Researcher: The target is an anti-anti-sigma factor from Thermomonosporaceae, and the binder is a 68-residue helical minibinder.

Target sequence: MTVWRTTGGEGGPDPGAREAPRYDIVEHDSALLRITAASGAPRVLLAGEVDVSNTAEVARALRAVQERASGDLHADLAGVEFMDVAGLRAFSEAARALHDRGGLLVLHGVPLHIERLFTLIGWHTTPGLEIHCPPPR

Starting binder: MELTEEEKEKLKEYAMRMLIELMEDMEDEEQAREAIEVMKEFLKENGVDPEELKRKYYPFLAKRRRRQ

Predicted structure:
């Protein structure tokens, strides 16, 4: 019995197996940080650096998505190269606001050192916050 | 994982900013030491010498020891 009915090696086992959200709403676009949102889902994508100079824009973008959709909000941070404590605080505050409305803020692609710092300062237990590190692949 | 010299400098600046900001929110010296170790490990994992971080923070840490 062969386990390769799809003949492994032809484009691999994952060619478009997951449909990625389309991030076609620009919430913020600067040299330092780009924030885009999906039009049909409560998801945002951040790319660049998050610091005190742009945390207000992060908060505004998250609120705008919340106003368009209910339920859990997902933020993809895989493209965030740097984030300071102001950035951590902004996400913690947004999670608390979502918690008050019965939802979660789910952070995806959080760099390992950021997750360690969240844990160290106790903010990983912020009500409404869920943190996911990148998979080991 | 060979970073350019410019990238290494950016990581050192980042680690310094993080530690300064964290220490402003921390009153516990042990917690501050743990934060320093997290950032030192981060630098090592990225091929950056954490000794440069120690040079910038050593006078600051010495001042905190004297409060004991």
């Amino acid at each position: 019995m062969t386990v390769w009915r799809t003949t492994g090696g032809e484009g691999g086992p994952d060619p478009g197996a997951r449909e990625a959200p389309r991030y076609d709403i620009v919430e913020h676009d600067s040299a330092l940080l780009r924030i885009t949102a999906a039009s049909g889902a409560p998801r945002v994508l951040l790319a660049g650096e998050v610091d005190v100079s742009n945390t207000a824009e992060v908060a505004r973008a998250l609120r705008a998505v919340q106003e368009r959709a209910s339920g859990d909000l997902h933020a993809d941070l895989a493209g965030v190269e740097f984030m300071d404590v102001a950035g951590l605080r902004a996400f913690s505050e947004a999670a608390r606001a979502l918690h008050d409305r019965g939802g979660l803020l789910v952070l995806h692609g959080v760099p390992l050192h950021i997750e360690r710092l969240f844990t160290l300062i106790g903010w990983h237990t912020t009500p409404g916050l869920e943190i996911h590190c990148p998979p080991p692949r | 994982m060979e970073l350019t010299e410019e990238e290494k400098e950016k990581l050192k600046e980042y680690a310094m900013r993080m530690l300064i900001e964290l220490m402003e929110d921390m009153e516990d010296e042990e917690q501050a030491r743990e934060a320093i170790e997290v950032m030192k490990e981060f630098l090592k994992e990225n091929g950056v010498d954490p000794e440069e971080l120690k040079r910038k923070y050593y006078p600051f840490l010495a001042k905190r020891r004297r409060r004991q």

What is the site like?

Modeller: The target offers a nonpolar surface of Phe82, Met83, Val85, Leu117, Leu120, Ile121 and Trp123, alongside acidic Glu49, Asp51 and Asp84, basic Arg89 and Arg116, and His113. The binder's first two helices lie against it. All structures and binding changes here are computed, not measured.

Researcher: The first candidate is L22I/M26T/E34K. What happens?

Modeller: Binder Leu22 rests against target Val85 and Leu117, while Met26 and Glu34 meet target Leu120. Predicted affinity is lower. The candidate cannot be placed reliably, so poorer nonpolar packing is only a possible cause.

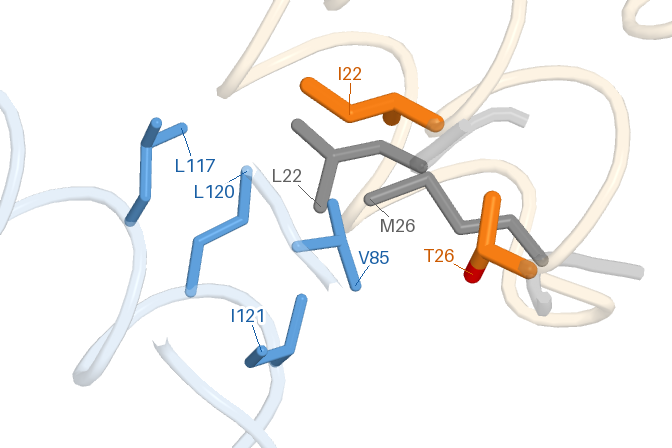
L22I/M26T overlaid on the parent's pose near target Val85, Leu117, Leu120 and Ile121, with old side chains gray, new ones orange and target residues blue. The close-ups each come from a single predicted structure, whose polar contacts are dashed; only those that persist from model to model count as bonds in the text.

Researcher: And R17K/I36F?

Modeller: Arg17, in helix 1, grazes target Asp51; Ile36, in helix 2, has no lasting contact. Predicted affinity is much higher, making this the parent sequence for subsequent mutations. Lys17 forms a salt bridge with target Asp84, a plausible cause, although Phe36 could contribute without touching the target.

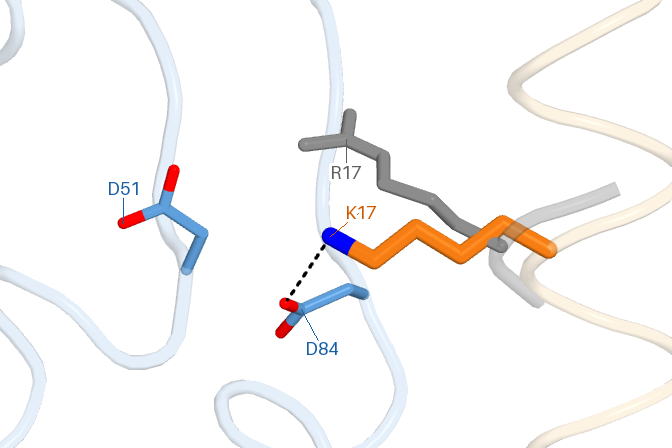
R17K beside target Asp51 and Asp84.

Researcher: What about E2Y/L22E/F42M?

Modeller: Glu2 is off the interface, Leu22 touches target Val85, Leu117 and Ile121, and Phe42 meets target His113. The candidate is predicted to bind far worse. Its placement is uncertain, but burying a charge in that nonpolar patch is probably costly.

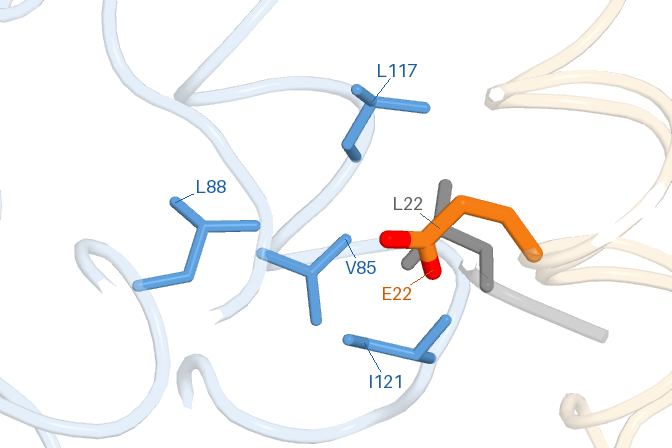
L22E overlaid on the parent's pose near target Val85, Leu117 and Ile121.

Researcher: How does M18H/E21S/E45A fare?

Modeller: Met18 contacts target Asp84, Glu21 lies against target Val85, and Glu45 skims target Leu112. Predicted binding is sharply reduced. No dependable arrangement emerges, leaving the cause unclear.

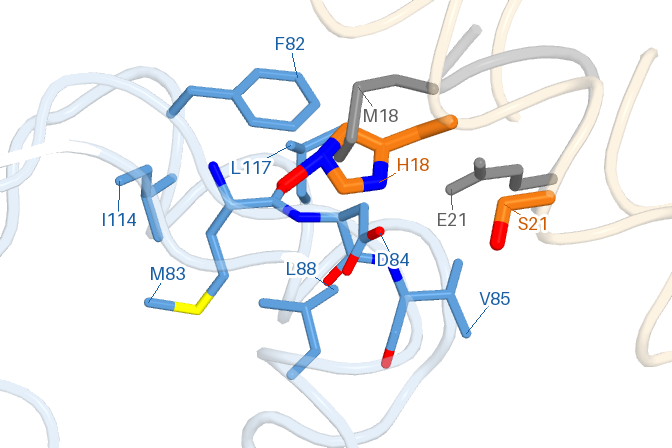
M18H/E21S near target Met83, Asp84, Val85 and Leu117.

Researcher: What does E7L/E21R do?

Modeller: Glu7 has no stable contact, while Glu21 touches target Val85 near the like-charged Asp84. Predicted affinity is much lower. Arginine might seem a natural partner for that aspartate, but there is no trustworthy geometry to explain the loss.

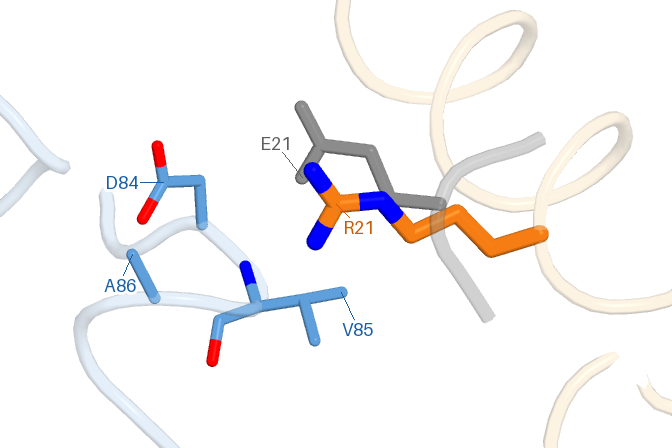
E21R overlaid on the parent's pose near target Asp84, Val85 and Ala86.

Researcher: And E7Q/D25E/N46R?

Modeller: Only Asp25 engages the target, pairing with its Arg89 and touching its Trp123. Predicted binding is improved, and all three mutations carry forward. Glu25 keeps both contacts, perhaps reaching them more comfortably with its longer side chain. Gln7 and Arg46 remain off the interface, though indirect effects are possible.

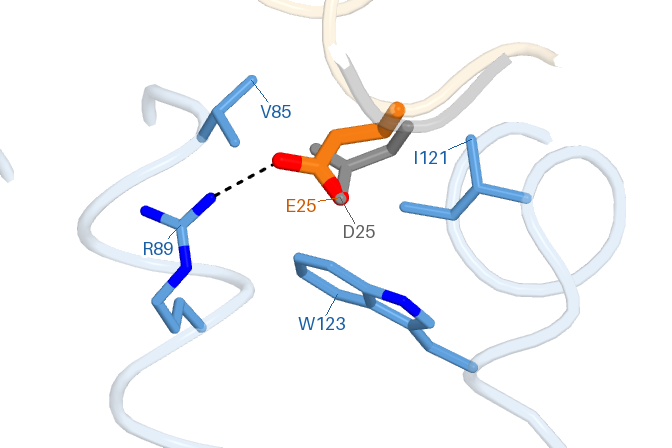
D25E beside target Arg89 and Trp123.

Researcher: What comes of K10R/V38T?

Modeller: Lys10 pairs with target Glu49 and leans on Phe82; binder Val38 meets target His113, Arg116 and Leu117. This is predicted to bind much worse. Arg10 keeps only the salt bridge, and Thr38 shifts to target Leu120. A hydroxyl may suit this spot poorly, though either mutation could be responsible.

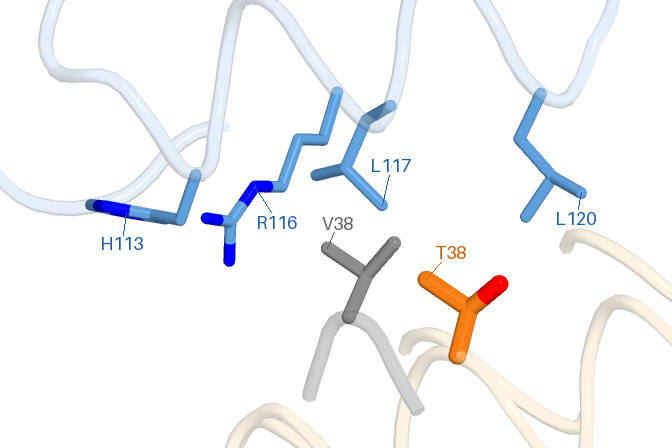
V38T near target His113, Arg116, Leu117 and Leu120.

Researcher: How about E21V/E25Y?

Modeller: Glu21 hydrogen-bonds to the backbone of target Val85, and Glu25 pairs with target Arg89. Predicted affinity is far lower. Val21 still touches that valine, but its side chain cannot hydrogen-bond, and Tyr25 replaces the salt bridge with a hydrogen bond. Binder Lys17 also loses its bridge to target Asp84. Together, these polar losses probably matter.

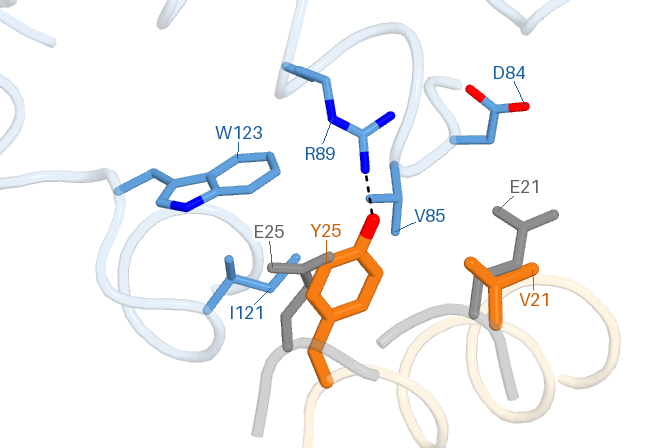
E21V/E25Y near target Asp84, Val85, Arg89 and Trp123.

Researcher: And L22V/E25T/M39L?

Modeller: Leu22 sits on the nonpolar patch, Glu25 meets target Arg89 and Trp123, and Met39 touches target His113. Predicted binding is greatly reduced. None of the replacements holds a contact; Val22 and Thr25 are probably too short.

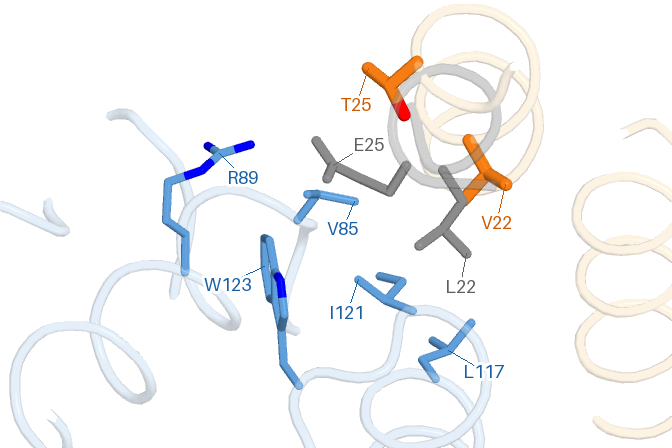
L22V/E25T near target Val85, Arg89, Leu117 and Trp123.

Researcher: What happens with E21Q/M26L?

Modeller: Glu21 bonds to the target's Val85 backbone beside negative Asp84, and Met26, in the binder's loop, brushes target Ile121. The candidate is predicted to bind better and becomes the parent sequence. Gln21 keeps the backbone bond and adds a hydrogen bond to target Asp84, while Leu26 settles against target Leu120. The neutral amide plausibly removes repulsion, and the added packing may help too.

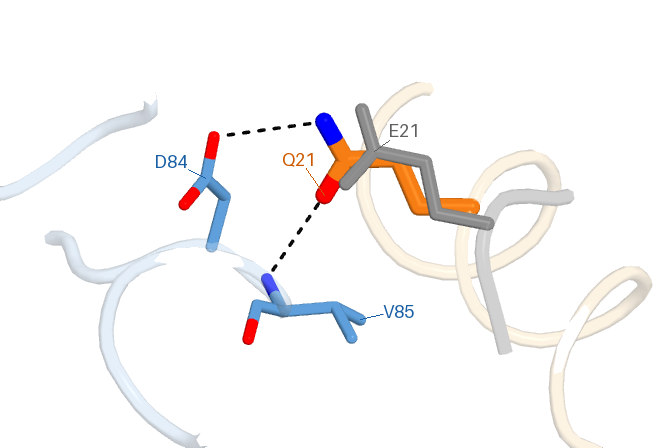
E21Q beside target Asp84 and Val85.

Researcher: What about Q31G/E34R/V38L, in helix 2?

Modeller: Gln31 and Glu34 touch target Leu120, and Val38 meets target His113, Arg116 and Leu117. Predicted affinity is higher, so these are kept. Gly31 loses its contact, Arg34 retains it, and Leu38 spans target Arg116, Leu117 and Leu120. Binder Glu45 gains a salt bridge to target Arg116. That and fuller nonpolar coverage may outweigh hydrogen bonds lost by binder Tyr14 and Gln21.

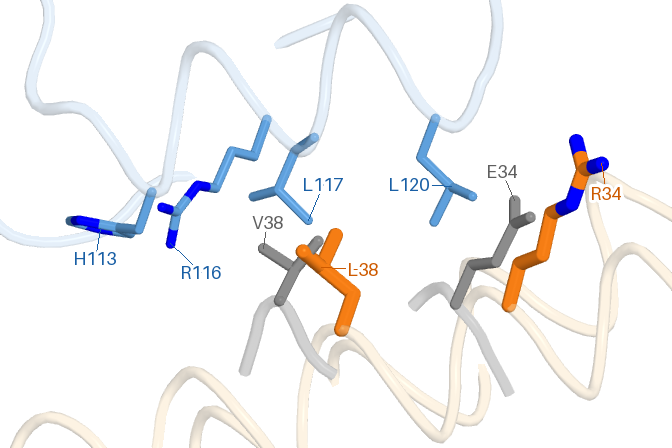
E34R/V38L near target His113, Arg116, Leu117 and Leu120.

Researcher: How does L22M/E25S do?

Modeller: Leu22 now touches target Val85, Leu117 and Leu120; Glu25 meets target Arg89, Ile121 and Trp123. Predicted binding is reduced. Met22 trades target Val85 for Ile121, which is also Ser25's only remaining partner. The missing salt bridge is a likely contributor.

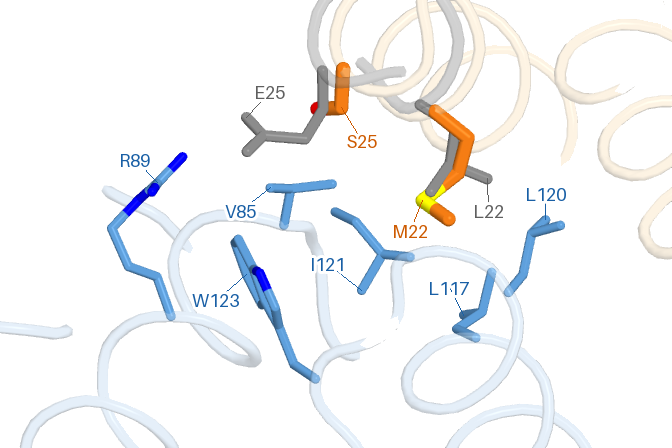
L22M/E25S near target Val85, Arg89, Ile121 and Trp123.

Researcher: And Q21R/L38I?

Modeller: Gln21 contacts target Asp84 and bonds to the Val85 backbone; Leu38 covers target Arg116, Leu117 and Leu120. This candidate is predicted to bind far worse. Ile38 keeps those partners, but Arg21 hardly reaches the valine, and binder Lys17 loses target Asp84. Arginine at 21 is again suspect, though never changed alone.

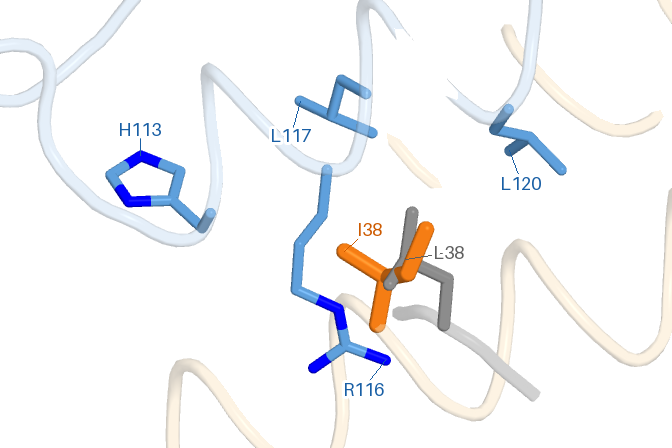
L38I near target Arg116, Leu117 and Leu120.

Researcher: What follows from K10E/Y14F?

Modeller: Lys10 engages target Glu49 and Phe82. Tyr14 lies against target Phe82, Met83 and His113, hydrogen-bonding to the Met83 backbone. Predicted affinity is much lower. Glu10 disengages, and Phe14 loses the hydrogen bond and the histidine contact. Both the charge reversal and the missing hydroxyl could hurt.

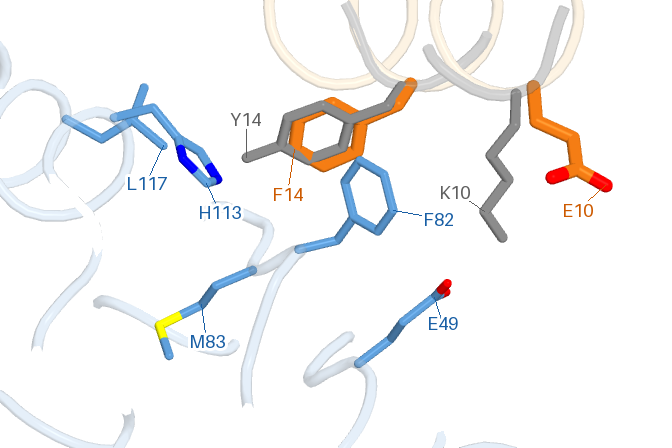
K10E/Y14F near target Glu49, Phe82, Met83 and His113.

Researcher: What about Y14N/E25A/E41D?

Modeller: Tyr14 holds those same contacts, Glu25 pairs with target Arg89, and Glu41 has no steady partner. Predicted binding is strongly reduced. Asn14 touches only target Phe82, which binder Lys10 and Leu11 release. Ala25 cannot form a salt bridge, and Asp41 stays unengaged. The smaller side chains probably loosen helix 1 at both positions.

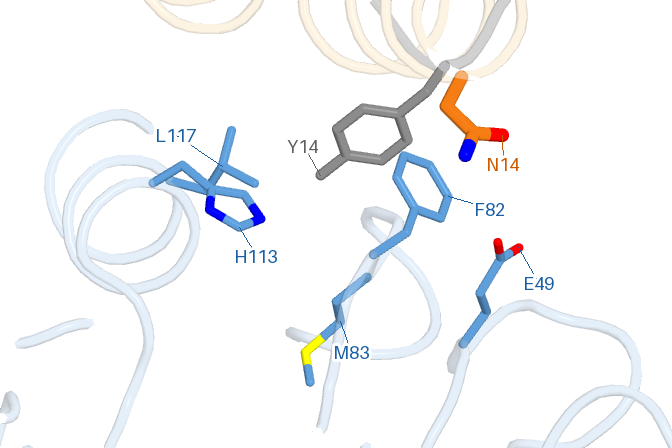
Y14N near target Phe82, Met83 and His113.

Researcher: And L11I/M18V/I20V?

Modeller: Leu11 touches target Phe82, Met18 meets target Asp84 and Leu117, and Ile20 has no persistent contact. Predicted affinity is higher, giving a new parent sequence. The replacements keep the same partners, while Gln21 regains its hydrogen bond to target Asp84 and Leu22 exchanges target Leu117 for Ile121. Compact Val18 may let the helix seat better, but its effect isn't isolated.

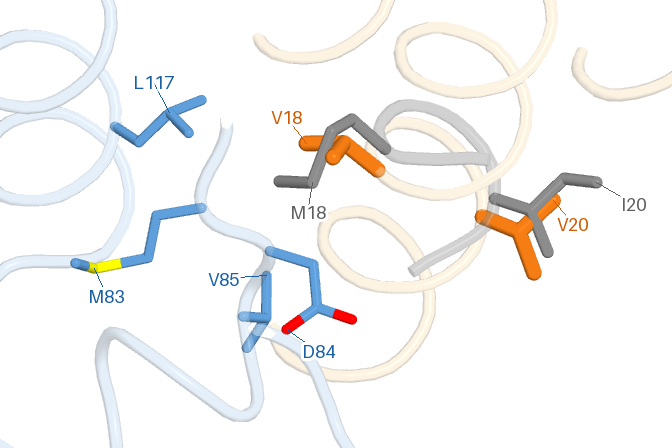
M18V/I20V near target Met83, Asp84, Val85 and Leu117.

Researcher: How does E27G/K56A/P59A fare?

Modeller: Binder Glu27, in a loop, and Lys56 and Pro59, in helix 3, make no sustained target contact. Predicted binding is essentially unchanged, and the parent sequence stays. The replacements also remain unengaged, which probably explains it.

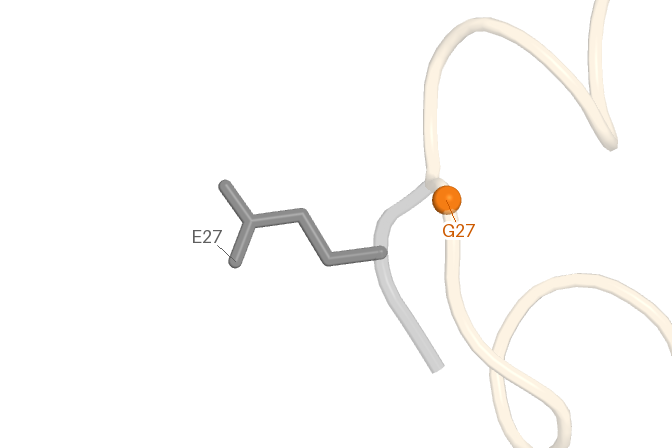
E27G, with no target residue close enough to show.

Researcher: Which design comes out best overall?

Modeller: The one combining E7Q/L11I/R17K/M18V/I20V/E21Q/D25E/M26L/Q31G/E34R/I36F/V38L/N46R. It is predicted to bind far better than the start, with a confidently modelled interface.

Its sequence: MELTEEQKEKIKEYAMKVLVQLMEELEDEEGARRAFELMKEFLKERGVDPEELKRKYYPFLAKRRRRQ

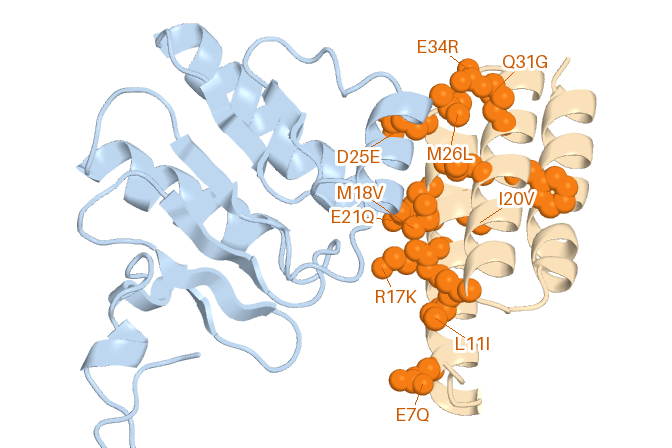
The final complex, with the target pale blue, the binder pale orange and side chains that differ from the start as orange spheres.

Researcher: What does this target want from a binder?

Modeller: The predictions favor leucines at binder positions 22, 26 and 38, covering the target's nonpolar patch around Leu120. Along helix 1, they favor Tyr14, whose ring lies on target Phe82 and whose hydroxyl reaches the Met83 backbone, nonpolar side chains at 11 and 18, and neutral, hydrogen-bonding Gln21 beside target Asp84 and Val85. Complementary charges surround these: binder Lys10 with target Glu49, Lys17 with target Asp51 and Asp84, Glu25 with target Arg89, and Glu45 with target Arg116.

They disfavor replacing binder Lys10, Tyr14 or Leu22, removing the acid at 25, putting arginine or a small residue at 21, and putting threonine at 38. Since every candidate combines mutations, each of these preferences remains an inference.